The target is a nuclear transport factor 2 family protein from Actinomycetota, possibly a single domain of it.

Target sequence: MPEPHPFRRAAESKDLELLRETLREDVVLHSPILFRGFEDRDVVAAVLTHVIAVFEDFRYLDEVVDGSTVVLRFKAMVGDRELEGIDLLELDADGKVAELTVFMRPLSAVNRFNERMIERFQASPPTAASPL

The site combines a loop running from Ile33 to Asp40, helical residues including Val43, Val47, Ile118 and Phe121, and the tail from Ser124 onward. The binder is a nanobody, numbered sequentially along its chain.

Starting sequence: QVQLQESGGGLVQAGGSLRLSCAASGSISNFNFAGWYRQAPGKQREFVAISILGLKAYAGSVKGRFTISRDNAKNTVYLQMNSLEPEDTAVYYCNVADYDDDYWGQGTQVTVSA

A model of the two together, with the target as the first chain:
């Protein structure tokens, strides 16, 4: 029985500490929304925490592995809008996620997702950096 | 096309405070990202503080000492730096981004003497 990548397992179980541990310290997240990438493990983990909270009925449907590249296809709901997307992971030699690129469709669901993320970001206290 | 100009840098003794300002030539109300980065001589540029649609995060080395803020009415991003240490000596760069582009300032020197 193939074992899911730890990132997939952490995201599906909503284990935020495990999710953070799958990320390389200098990880970069490329979102489907913003031109500017998110840098740093604590920043990316904080963003992903909000993503997990916005998605309803989130599940990974497919996992494709090619060397250090992992592609995870997912579906979710945001309110009454269904969306689907891909998490593209590039792993380092230790199996940590060095780069995560997220693609999503359709546009109307992506717009709803962005609205919910903005609401959460504006309501959140500052993210405390972990001891580094 | 937005141009950014940093100001407020300079020489300060350890334990002192500085407030950096980053004035934009146009509206920043649509900017969903604002950040401060720094680069010391011979080192790579590093993350200091960011604000992503109101979510704020800080590098561990500056946590509790630095505060990022912005004033959309003045099209300005700020970095309040307290309890400065010699290790904070660097050129500090302002960065903002919208959905299509990012923009960088030219940098302002901060020097913290023992």
């Amino acid at each position: 029985m193939p074992e899911p990548h730890p990132f997939r397992r952490a995201a599906e179980s909503k284990d935020l500490e495990l999710l953070r541990e799958t990320l390389r310290e200098d990880v970069v997240l490329h979102s489907p929304i913003l031109f500017r990438g998110f840098e740093d493990r604590d920043v990316v983990a904080a963003v992903l925490t909000h993503v997990i909270a916005v998605f309803e009925d989130f599940r990974y449907l497919d996992e494709v592995v090619d060397g250090s590249t992992v592609v995870l296809r997912f579906k979710a709901m945001v309110g009454d809008r269904e969306l689907e997307g891909i998490d593209l992971l590039e792993l380092d030699a230790d199996g940590k996620v060095a780069e995560l690129t997220v693609f999503m469709r359709p546009l109307s669901a992506v717009n709803r997702f962005n609205e919910r993320m903005i609401e959460r970001f504006q309501a959140s206290p500052p993210t405390a950096a972990s001891p580094l | 096309q937005v141009q950014l100009q940093e100001s407020g840098g300079g020489l300060v003794q350890a334990g002192g405070s500085l407030r950096l300002s980053c004035a934009a030539s146009g509206s920043i109300s649509n900017f969903n990202f604002a950040g401060w980065y720094r680069q010391a001589p011979g080192k790579q540029r590093e993350f200091v503080a960011i604000s992503i649609l109101g979510l704020k995060a800080y590098a561990g080395s500056v946590k509790g000492r630095f505060t990022i803020s912005r004033d959309n009415a003045k099209n300005t991003v700020y970095l309040q730096m307290n309890s400065l240490e010699p290790e904070d000596t660097a050129v500090y760069y302002c960065n903002v981004a919208d959905y299509d582009d990012d923009y960088w300032g030219q940098g302002t020197q901060v020097t913290v003497s023992a």

All structures and binding effects here are predictions; nothing has been measured. Each mutant is built on and compared with the reference, the best design so far. Mutations are always in the binder.

Problem: What happens when Asp98 in CDR3 is mutated to Asn?

Solution: The mutant ranks far worse. Asp98 only grazes target Phe35, and the mutant has no reliable pose. The lost charge may matter, but the contacts do not show why.

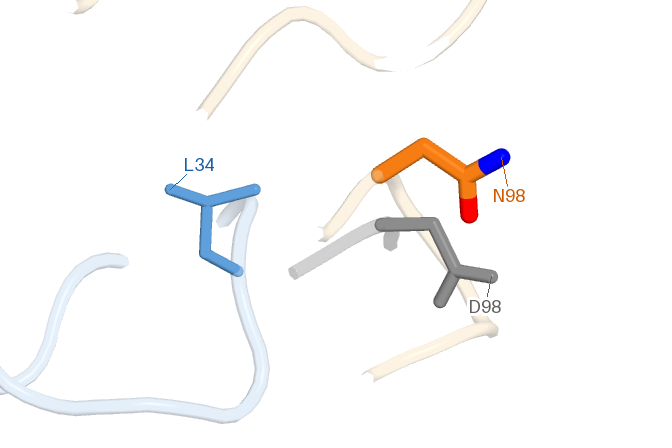
Asp98 to Asn near target Leu34, with the old side chain gray, the new one orange and the target blue. Each close-up shows one of several predicted models, with close polar atoms joined by dashes; the text follows the consensus of the predictions, so the two can differ.

Problem: How does Ala97 to Thr, also in CDR3, fare?

Solution: It underperforms in silico. Ala97 rests against target Arg36, where a branched side chain may not fit, though the mutant's placement is too uncertain to tell.

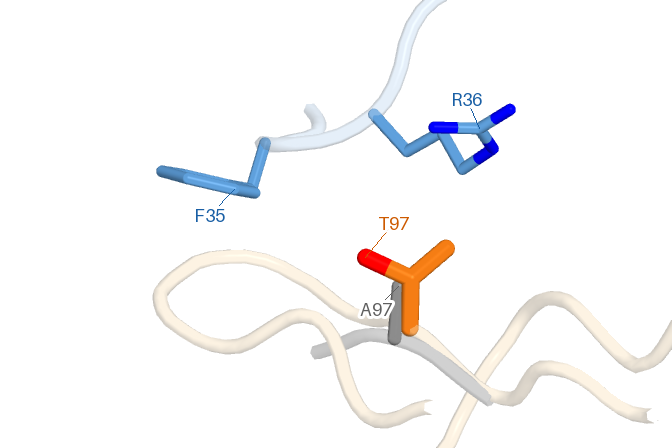
Ala97 to Thr, with target Phe35 and Arg36.

Problem: What follows from Asp101 to Phe in CDR3?

Solution: The design ranks lower. Asp101 hardly reaches target Phe35, and the aromatic replacement yields no dependable pose, leaving the cause open.

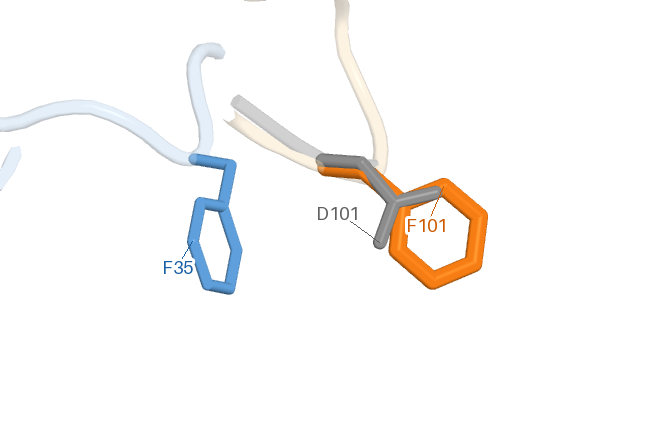
Asp101 to Phe, with target Phe35.

Problem: In CDR2, what does Lys56 to His do?

Solution: This mutant ranks worse. Lys56 lies against target Pro126 and shares a backbone hydrogen bond with Thr127. A shorter, stiffer side chain might disturb that arrangement, but the new pose is uncertain.

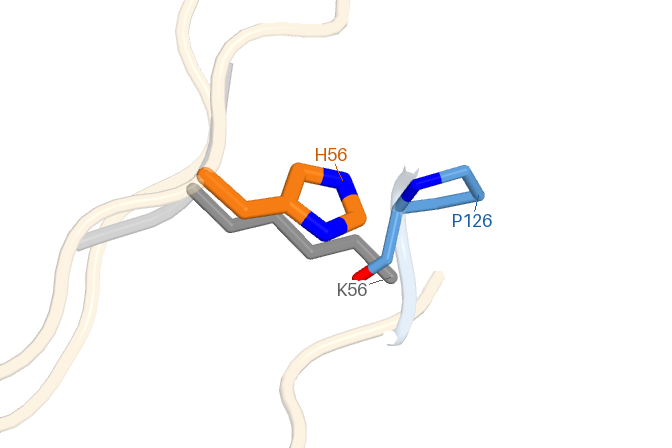
Lys56 to His, with target Pro126.

Problem: And its neighbor, Ala57 to Gln?

Solution: It ranks far lower. Ala57 sits against target Thr127, and the mutant cannot be placed with confidence. There may be too little room for glutamine.

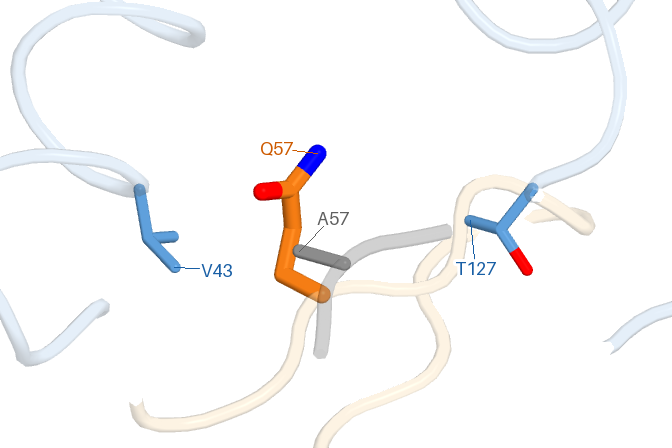
Ala57 to Gln, with target Val43 and Thr127.

Problem: What is the effect of Phe33 to Tyr in CDR1?

Solution: The mutant underperforms in silico. Phe33 leans on target Arg36. The added hydroxyl could be hard to accommodate, although no trustworthy pose is available to check.

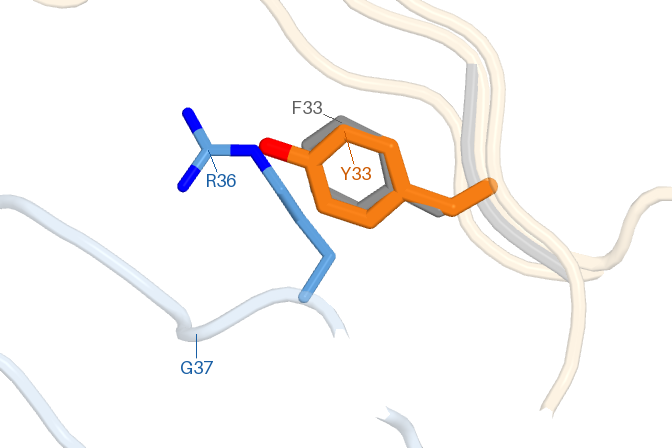
Phe33 to Tyr, with target Arg36 and Gly37.

Problem: How does Leu55 to Trp in CDR2 compare?

Solution: The modelled interface improves, and this mutant becomes the reference. Leucine touches only target Phe121, whereas tryptophan also reaches Ala46, Val47 and Ser124, probably filling a largely nonpolar space. Elsewhere, binder Tyr99 gains a backbone hydrogen bond with target Phe35 and binder Trp104 meets target Arg36, while binder Asn32 leaves target Leu34.

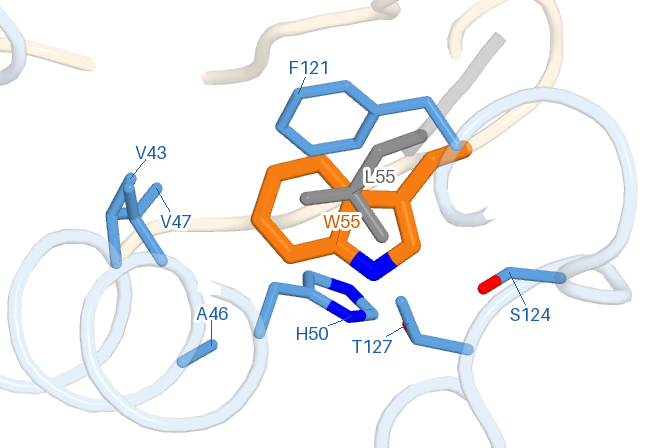
Leu55 to Trp, with target Val43, Ala46, Val47, His50, Phe121, Ser124 and Thr127.

Problem: What does Tyr99 to Thr change in CDR3?

Solution: The ranking is about the same, so Tyr99 stays. Tyrosine touches target Ile33 and Leu34 and hydrogen-bonds to Asn114 and the Phe35 backbone. Threonine keeps only Ile33, which suggests the other contacts are dispensable here.

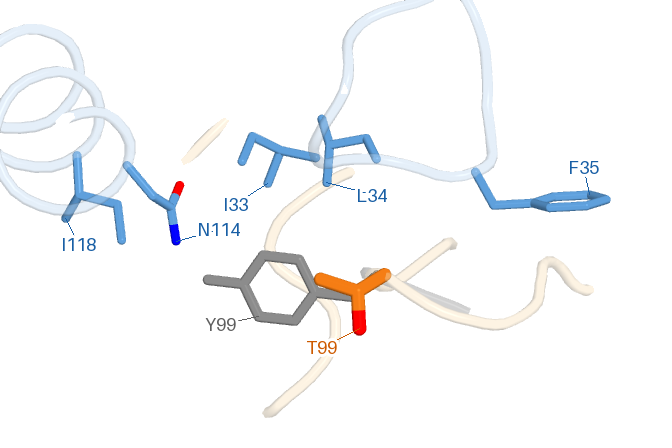
Tyr99 to Thr, with target Ile33, Leu34, Phe35, Asn114 and Ile118.

Problem: What if Tyr99 to Thr is combined with Asp102 to Glu in CDR3?

Solution: The modelled interface deteriorates. Thr99 now holds only the backbone bond to target Phe35. Glu102 retains the Phe35 contact and the salt bridge to target Arg36, but loses aspartate's packing against that arginine. Since Thr99 alone is neutral, the longer acid seems costly, at least in this pairing.

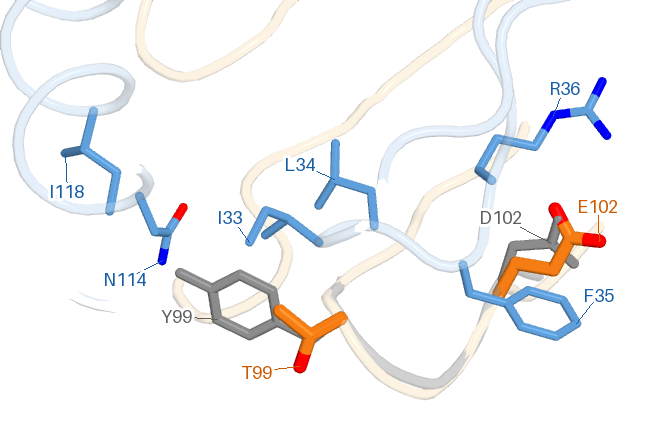
Tyr99 to Thr and Asp102 to Glu, with target Ile33, Leu34, Phe35, Arg36, Asn114 and Ile118.

Problem: Where does Leu53 to Ile in CDR2 rank?

Solution: About level with the reference, which is kept. Both isomers contact target Ile118, Phe121 and Gln122, so either aliphatic shape appears to suit this helix.

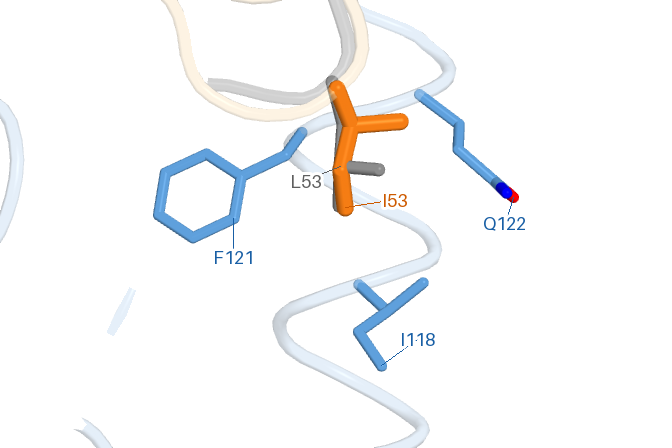
Leu53 to Ile, with target Ile118, Phe121 and Gln122.

Problem: How about Leu53 to Phe together with Asp102 to Ile?

Solution: The pair ranks far worse. Phe53 keeps target Ile118 and Phe121 but drops Gln122. Ile102 still touches target Arg36 but gives up the salt bridge and the Phe35 contact, and binder Trp104 also loses Arg36. The missing charge is a plausible cause, but the two mutations cannot be separated.

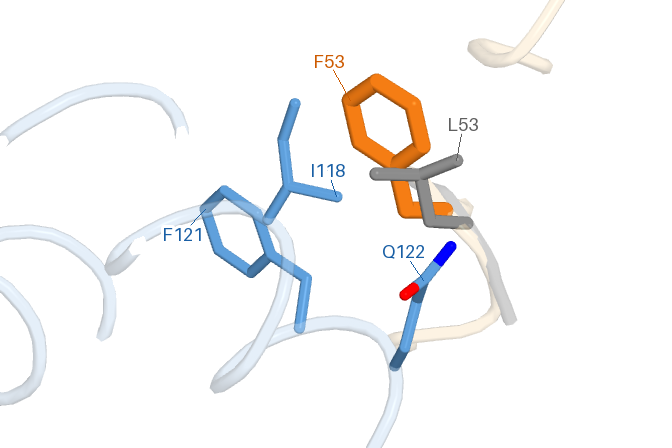
Leu53 to Phe, with target Ile118, Phe121 and Gln122.

Problem: What comes of Phe33 to Met in CDR1?

Solution: It outperforms the reference in silico and replaces it. Methionine keeps the contact with target Arg36 and adds Phe38. A flexible nonpolar chain may follow this loop more closely than the rigid ring of phenylalanine or tyrosine.

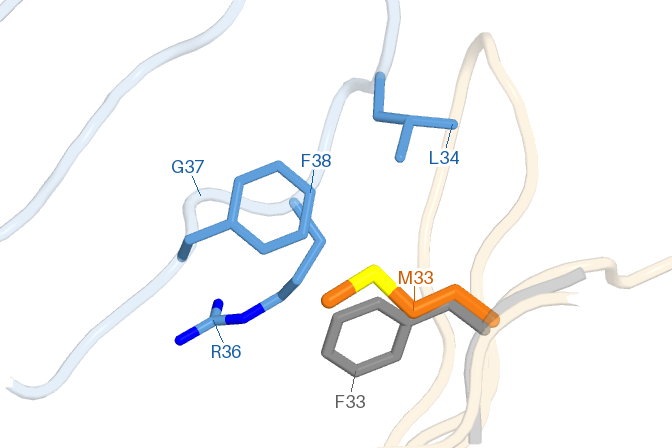
Phe33 to Met, with target Leu34, Arg36, Gly37 and Phe38.

Problem: What does Ala57 to Thr do in CDR2?

Solution: The mutant ranks lower. In the current reference Ala57 sits against target Val43. Threonine does too, but binder Ile50 loses target Phe38. As with glutamine, extra bulk may be the difficulty.

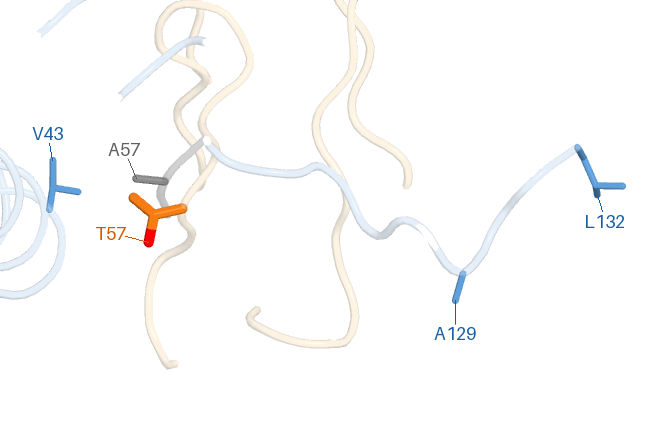
Ala57 to Thr, with target Val43, Ala129 and Leu132.

Problem: How do Ala57 to Gly and Asp102 to Glu fare together?

Solution: The ranking hardly moves, and neither is kept. Gly57 only brushes target Val43 and Thr127. Glu102 again preserves the salt bridge and the Phe35 contact without packing against target Arg36, which binder Tyr37 now touches. The mutations may each be neutral or may offset one another.

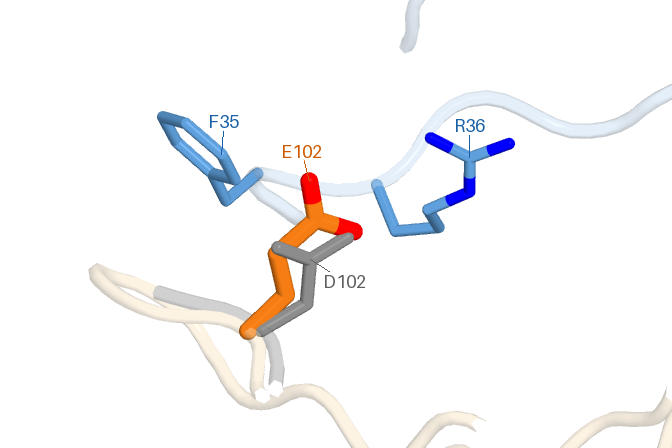
Asp102 to Glu, with target Phe35 and Arg36.

Problem: What results from Gly54 to Asn in CDR2 with Asp101 to Gly in CDR3?

Solution: The design ranks higher, and both mutations are kept. Gly54 has no lasting target contact, whereas Asn54 rests on target Gln122 and hydrogen-bonds to the backbones of Phe121 and Gln122. Binder Trp55 also gains a backbone bond with Phe121. Gly101, like aspartate, scarcely meets target Phe35. The new bonds offer a likely explanation, but neither mutation is tested alone.

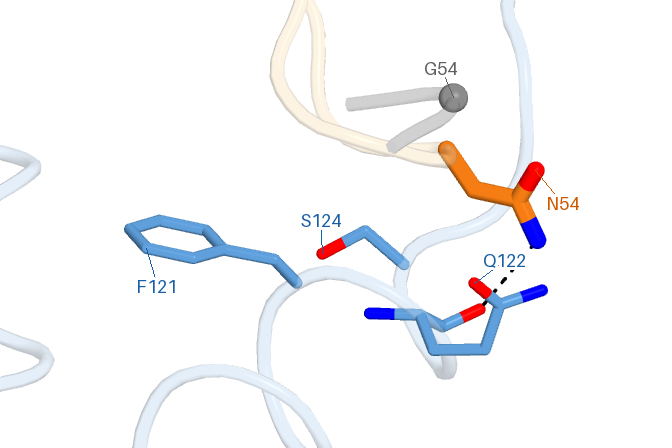
Gly54 to Asn, with target Phe121, Gln122 and Ser124.

This is the best design overall, carrying Phe33 to Met, Gly54 to Asn, Leu55 to Trp and Asp101 to Gly. It ranks far better than the start, and its interface is predicted with confidence.

Final sequence: QVQLQESGGGLVQAGGSLRLSCAASGSISNFNMAGWYRQAPGKQREFVAISILNWKAYAGSVKGRFTISRDNAKNTVYLQMNSLEPEDTAVYYCNVADYDGDYWGQGTQVTVSA

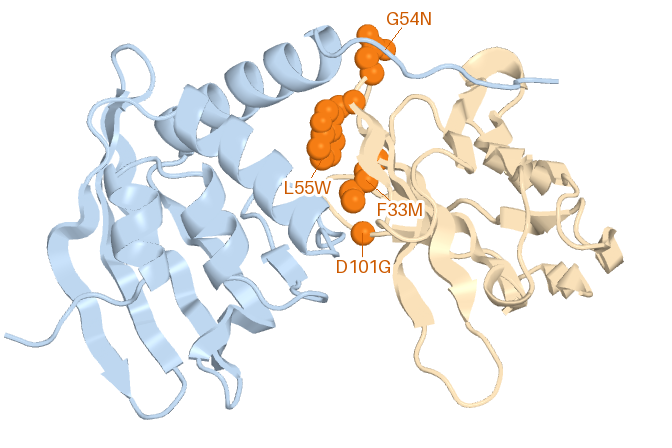
The final complex, with the target pale blue, the binder pale orange and the mutated side chains as orange spheres.

The predictions favor a binder that covers two patches. On the helices, they favor tryptophan at binder position 55, between target Val47 and Phe121, and leucine or isoleucine at 53, against Ile118 and Phe121. Asn54 supplies hydrogen bonds there, though its benefit is seen only alongside Gly101. On the target loop around Arg36 and Phe38, they favor flexible, nonpolar methionine at binder position 33, small alanine at 97, and aspartate at 98 and 102, the latter paired with Arg36. Position 99 accepts tyrosine or threonine.

The predictions argue against enlarging binder Ala57 or Ala97, and against Tyr33, His56, Asn98 and Phe101. Combining Phe53 with Ile102, or Thr99 with Glu102, is also disfavored.